# A helical minibinder against an ArsR/SmtB transcription factor

The starting design is a 74-residue, three-helix minibinder that lies against the helices and C-terminal tail of its target, an ArsR/SmtB family transcription factor from the Terrabacteria group.

Starting design: SALEALLELANSDEPPDDPEETLDRFIELIRELRAESGDDDDDDDDGGGETTALIALAAGKAIVQFIRAVQRAS

Target: MALAVRLKALADPTRLQLLAYLLAQPNQEACTCDLAPIVKLSEPTVSHHLKKLETSGILTKERHGMSVHYRVVPEAIHAIARTLDAGTLDLSGVL

A model of the two together, with the target as the first chain:
């Protein structure tokens, strides 16, 4: 999965809010039912956003009994960090 | 403009004093930029061009900065 796909998935304020919340959780995971009130959206709408993040590789879907949880994939976050630190993507040159 | 503010925030070398506030600032600026575009609300395939690419890069930076700040604070 290309880095650009992961970054495009983050180019949305709702998806950033969801990811930030997950990162602050002890296990970096939550169910859709816990996430919907955070962004004040319906569960189907939030599930749509979570699926976009999961398809990009940033989240993974896990079944916990009857519930479906999403958890942050640390390797995806580290891959983003390495690319930005390595200077392959240079934001300073844009200014 | 919102784009200039976003790029300045993303290119700052200073570590944030408050990582949650800094991330909220990124989110607010991105929301403003998407609203200014006035384009489709979701399912935008690849029509954003340079501005969308800049937003994507800034969002990645914001998440990385947030994670690093939270890990240091714990």
């Amino acid at each position: 999965m290309a880095l650009a796909v992961r970054l495009k998935a983050l180019a949305d304020p709702t998806r950033l809010q969801l990811l930030a919340y997950l990162l602050a959780q002890p296990n970096q995971e939550a169910c859709t039912c816990d996430l919907a009130p955070i962004v004040k959206l319906s569960e189907p709408t939030v599930s749509h956003h979570l699926k976009k993040l999961e398809t990009s590789g940033i989240l993974t879907k896990e079944r916990h009994g009857m519930s479906v949880h999403y958890r942050v994939v640390p390797e995806a976050i580290h891959a983003i960090a390495r690319t930005l630190d390595a200077g392959t993507l240079d934001l300073s040159g844009v200014l | 403009s919102a784009l200039e503010a976003l790029l300045e925030l993303a290119n700052s070398d200073e570590p944030p004093d408050d990582p949650e506030e800094t991330l909220d600032r990124f989110i607010e600026l991105i929301r403003e930029l998407r609203a200014e575009s006035g384009d489709d609300d979701d399912d935008d395939d690849d029509g954003g061009g340079e501005t969308t690419a800049l937003i994507a890069l800034a969002a990645g930076k914001a998440i990385v900065q947030f994670i690093r700040a939270v890990q240091r604070a714990s």

All structures and binding outcomes here are computed; none comes from an experiment.

Binder helix 1 meets the target's tail through L7 and N11. Helix 2 sets I27, R31 and R34 against the target's A11 to Q17 stretch. After an acidic loop, helix 3 lays a row of nonpolar side chains across the target and pairs its R68 with target D85. Substitutions always refer to the binder, and each trial modifies the running best, initially the starting design.

## Helix 2 and its surroundings

Trial 1, I27T/D45W/G60R, is predicted to bind far worse, and no reliable complex emerges. Threonine shrinks the nonpolar surface that binder I27 offers target P13, L16 and Q17, while tryptophan removes a negative charge near target K8. Arginine puts bulk and charge where a glycine skims target L7, L10, I80 and L84. Crowding there is plausible, but any of the three could be responsible.

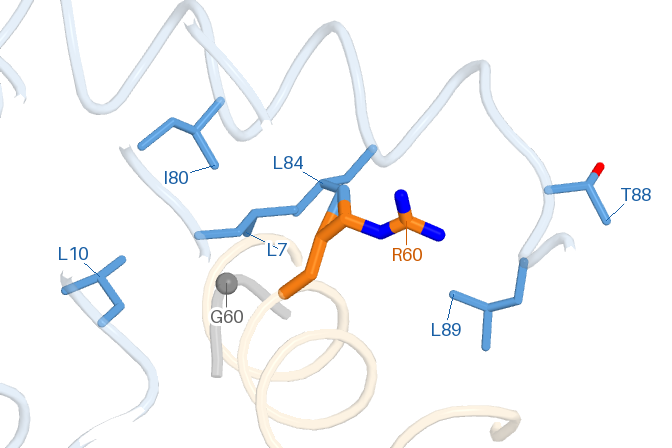
G60R, with the old residue gray, the new one orange and target residues, including L7, L10, I80 and L84, blue. Here and below, any dashes link polar atoms that lie close in one sampled model; the description keeps to bonds found in a majority of the models.

Trial 2 makes R31E/R34N, and predicted binding is again far worse. Originally, binder R31 rests against target P13 and hydrogen-bonds to Q17, while binder R34 bonds to the backbone of target A11 and forms a salt bridge with D12. The variant cannot be placed with confidence, perhaps because its shorter side chains lack both the reach and the positive charge of arginine.

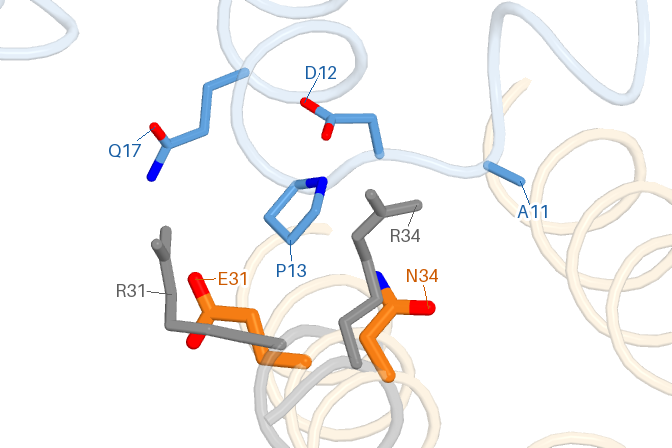
R31E and R34N beside target A11, D12, P13 and Q17.

In trial 3, N11Y/D43E/I55N is predicted to bind far worse, with no dependable pose. Tyrosine replaces the amide that hydrogen-bonds to the backbone of target L91 and S92, and asparagine puts a polar group where isoleucine covers target A11. D43E keeps its charge near target K52 and looks the mildest, although the effects cannot be separated.

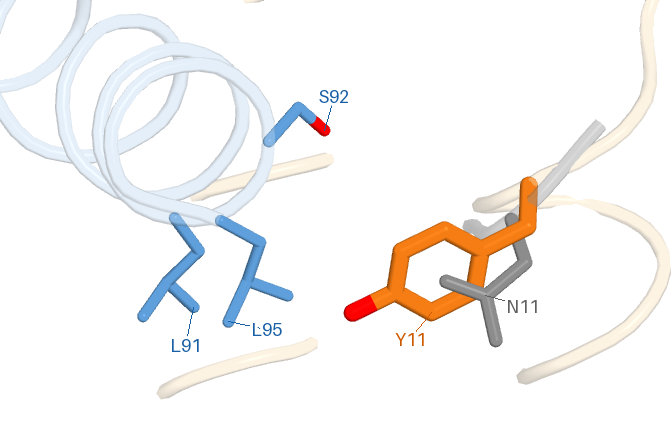
N11Y with target L91, S92 and L95.

Trial 4 takes R31E alone, which is predicted to bind worse. Glutamate still meets target P13, now joined by binder I30, but the hydrogen bond to target Q17 disappears. A long, positive side chain may suit this patch next to acidic target D12. The smaller loss than in trial 2 suggests that R34N adds damage there.

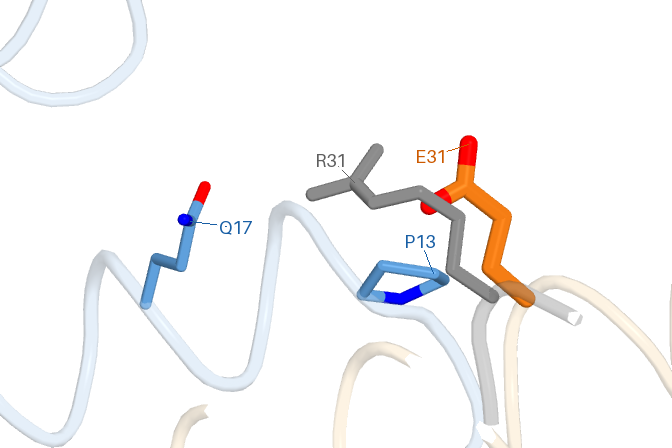
R31E near target P13 and Q17.

With L7W/R31T, trial 5 also gives worse predicted binding. Tryptophan loses leucine's contact with target L95 and finds no stable replacement, while threonine only grazes target P13. Binder L54, L57 and V64 also lose contact with target V94, L89 and I80, respectively, suggesting that the disturbance reaches helix 3.

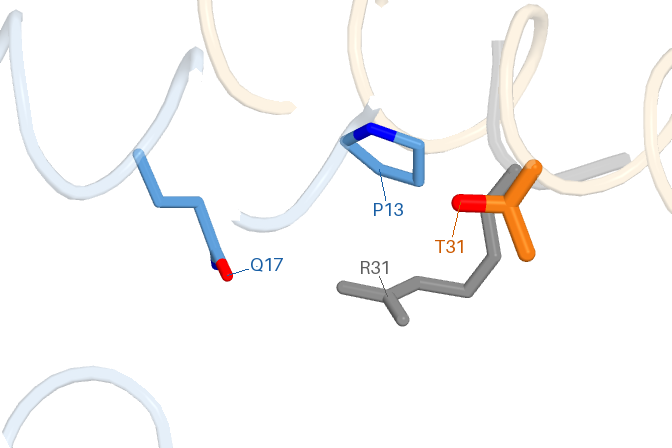
R31T alongside target P13 and Q17.

## The face of helix 3

Trial 6, K61S, is predicted to bind worse. Lysine and serine both merely brush target L84, so the contacts do not explain the result. Serine's weaker tendency to form a helix is one possible cause.

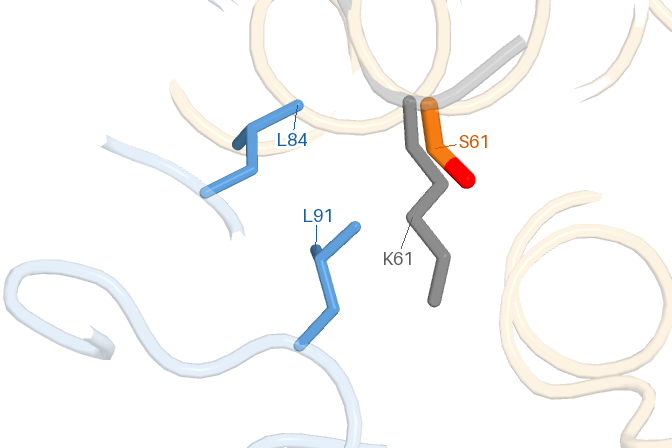
K61S with target L84 and L91.

Trial 7 introduces D39L/L57F and leaves predicted binding about the same. Binder position 39 makes no lasting contact in either form. Phenylalanine keeps target L89 but exchanges L91 for L84, which binder K61 now also meets. Meanwhile, binder R31 loses its bond to target Q17 and binder F66 leaves target L23. Gains and losses may cancel, and the starting design remains the running best.

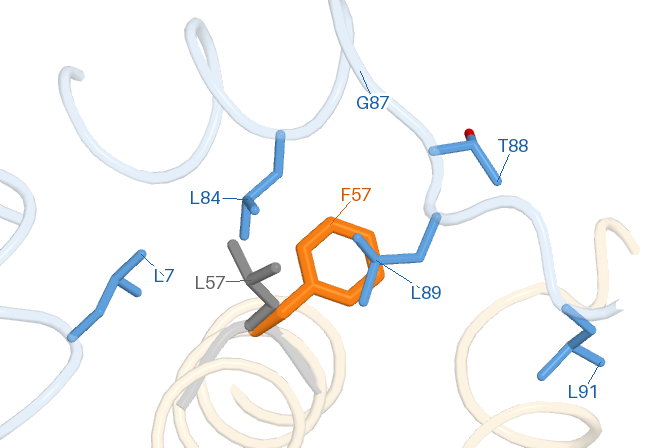
L57F among target L7, L84, L89 and L91.

The L7W/I63L design of trial 8 is predicted to bind worse. Tryptophan lies against target L91 in place of L95, and the new leucine keeps target L19 and L23 but trades L16 for L10. Binder V64 and F66 lose target I80 and A20, respectively. Either the bulky ring or the altered branching could upset the fit.

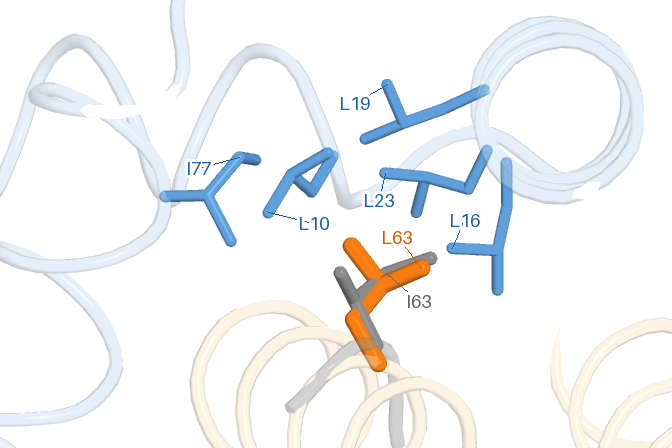
I63L amid target L10, L16, L19, L23 and I77.

Trial 9, A56R, is predicted to bind better. Alanine contacts only target L7, whereas arginine extends along L7, K8 and A11. Target A11 also gains binder A59 as a partner and loses binder I55. Arginine's long hydrocarbon stem probably buries enough surface to outweigh the like charge of target K8. This design becomes the running best.

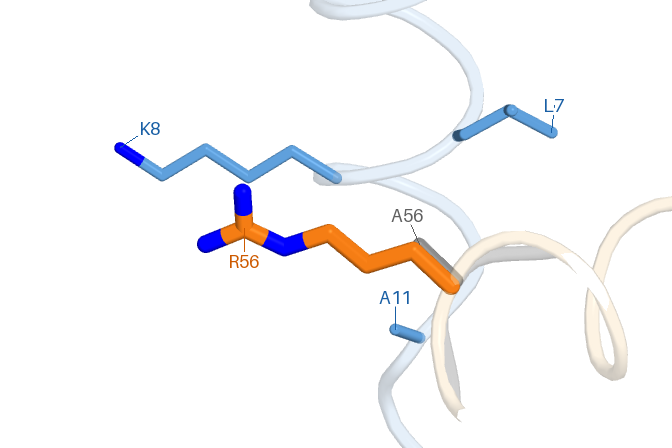
A56R beside target L7, K8 and A11.

## The middle of helix 2 and the ends of helix 3

Trial 10 adds I27P/I30L, and predicted binding is far worse, leaving the pose uncertain. In the running best, both isoleucines contact target P13, and binder I27 also reaches target L16 and Q17. Proline cannot donate a backbone hydrogen bond and likely distorts helix 2, though a contribution from I30L cannot be excluded.

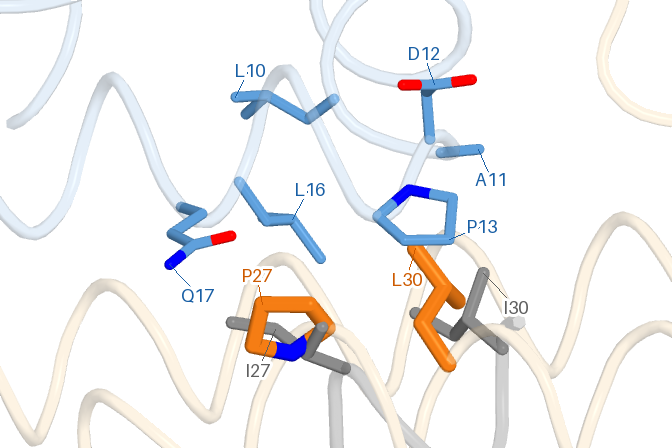
I27P and I30L with target residues including P13, L16 and Q17.

For trial 11, L3K/Q71E, the prediction is better binding. Lysine gives up a marginal contact with target L95. Glutamate hydrogen-bonds to target H78, where glutamine has no steady partner; binder I67 also reaches that histidine, and binder I55 regains target A11. A carboxylate is a good hydrogen-bond acceptor and may secure this end of helix 3, but neither substitution is tested alone. Both are carried forward.

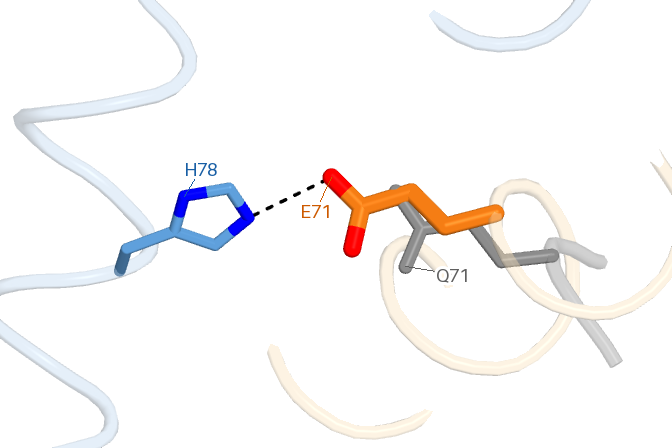
Q71E and target H78.

Trial 12, V70L, is predicted to bind about as well as the running best. The longer leucine turns a glancing contact with target L23 into a full one. That residue already has nonpolar partners, so further cover may add little. Valine stays.

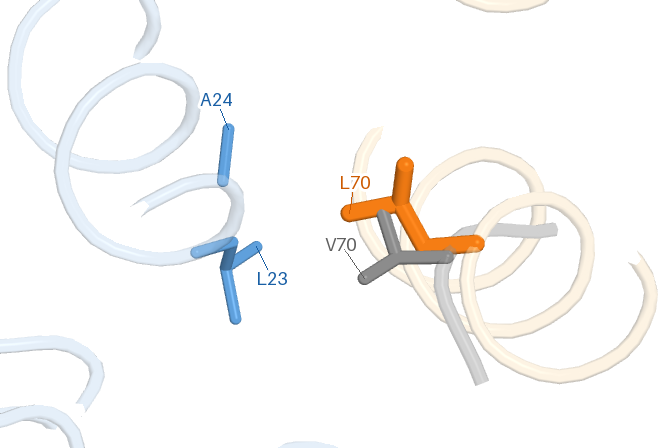
V70L next to target L23 and A24.

In trial 13, D42F/A53Y makes no appreciable difference to predicted binding. Tyrosine covers target V94, which alanine scarcely reaches, and binder L54 gains target L91. However, binder position 42 surrenders a salt bridge with target R15 and contact with K52, leaving phenylalanine just skimming target K8. These effects may offset each other, and neither substitution is kept.

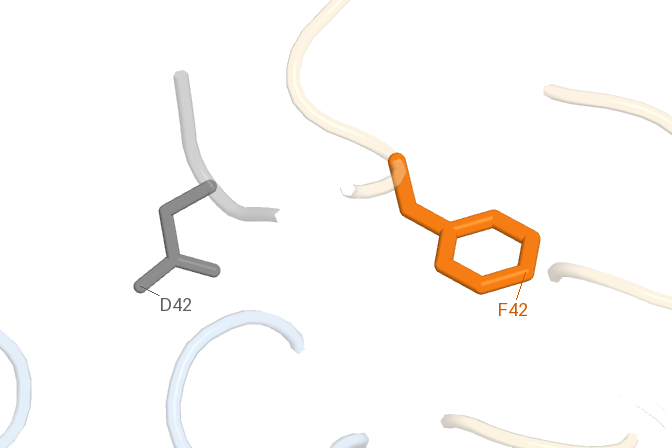
D42F, with the old binder laid onto the new pose and no target residue near enough to draw.

Trial 14 combines E50A/A53R/L57F and is predicted to bind better. Binder positions 50 and 53 previously only graze target V94. Now alanine sits against that valine, and arginine hydrogen-bonds to the backbone of target D90 and S92. At binder position 57, leucine's contacts with target L91 and V94 give way to a ring spanning L84, L89 and L91. The tail's exposed backbone and nonpolar side chains plausibly suit this mixture. L57F also appears in the neutral trial 7, so its value may depend on its neighbors. All three enter the running best and share the credit.

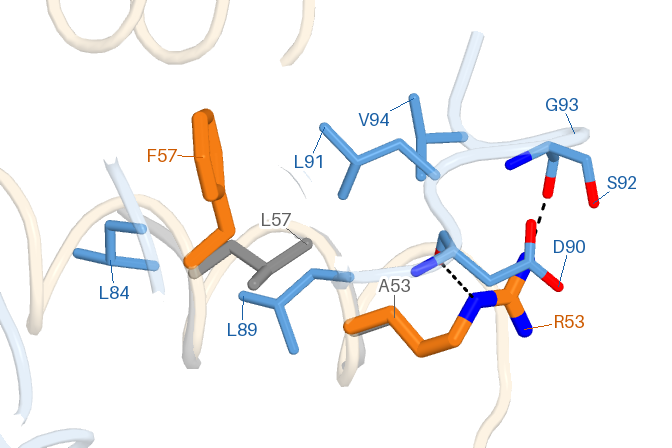
A53R and L57F with target L84 and L89 through V94.

## The ends of helix 2 and the acidic loop

Trial 15, E20W/I27V/D40P, is predicted to bind worse. Tryptophan gains contact with target A20 and A24, valine retains isoleucine's partners, and binder I63 picks up target L10 and L23. Binder position 40 has no steady partner before or after, but neighboring D41 loses its salt bridges to target R15 and K52, along with an unfavorable approach to target D12. Proline may redirect the loop, or the smaller valine may fit less snugly.

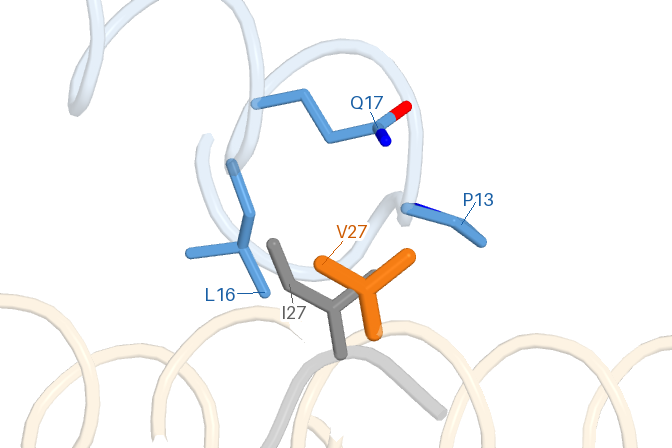
I27V against target P13, L16 and Q17.

Trial 16 makes L33A, and predicted binding is worse. Neither side chain engages the target steadily, yet binder R53 loses its bonds to the backbone of target D90 and S92. Binder R34 also moves away from the like charge of target R15, evidently without making up the loss. The leucine may support the binder's own fold, and it is retained.

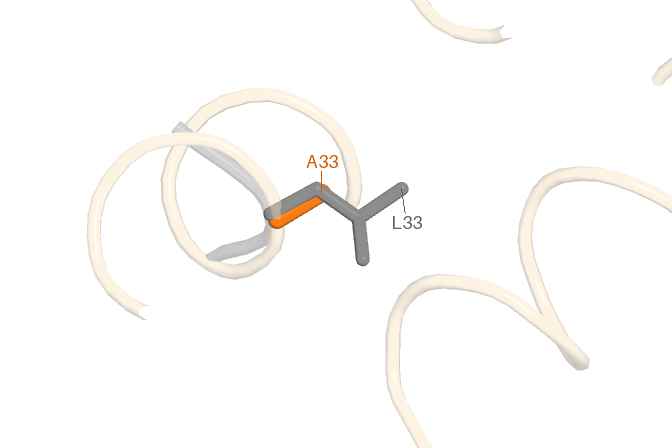
L33A, with no target residue close enough to show.

## The assembled interface

The overall best is the design from trial 14, which carries L3K/E50A/A53R/A56R/L57F/Q71E. It is predicted to bind far better than the starting design, with a confidently modelled interface.

Final design: SAKEALLELANSDEPPDDPEETLDRFIELIRELRAESGDDDDDDDDGGGATTRLIRFAAGKAIVQFIRAVERAS

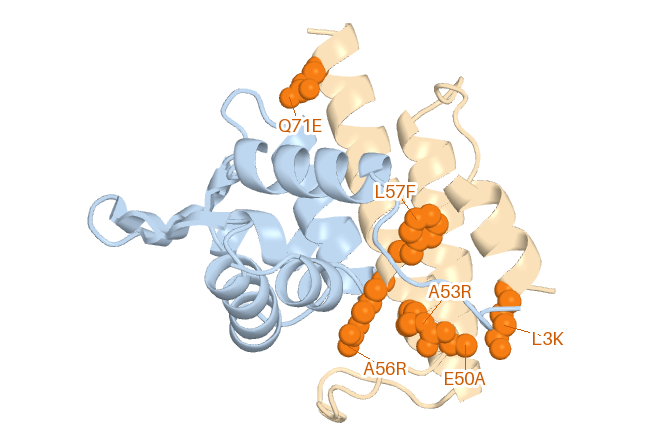
The final complex, with the target pale blue, the binder pale orange and side chains that differ from the start as orange spheres.

The predictions favor a nonpolar face on helix 3, with binder A59, I63, V64, F66 and I67 covering the target's helices. Helix 2 complements it with isoleucines at 27 and 30 against target P13 and arginines at 31 and 34 near target D12 and P13.

Around this core, they favor long side chains with polar tips: binder R56 along target L7, K8 and A11, the only gain traced to a single substitution, and binder E71 at target H78. The best design meets the target's tail with nonpolar residues at binder positions 7, 50, 54 and 57 and a hydrogen-bond donor at 53. Its acidic loop faces target K8, R15 and K52, while its R68 pairs with target D85.

The predictions argue against glutamate at binder position 31 and against trimming binder L33 or K61 simply because they make little contact. Less certainly, since these come in combinations, they disfavor proline at binder position 27 or 40, bulky replacements at 7, 11 or 60, and polar residues at 27 or 55.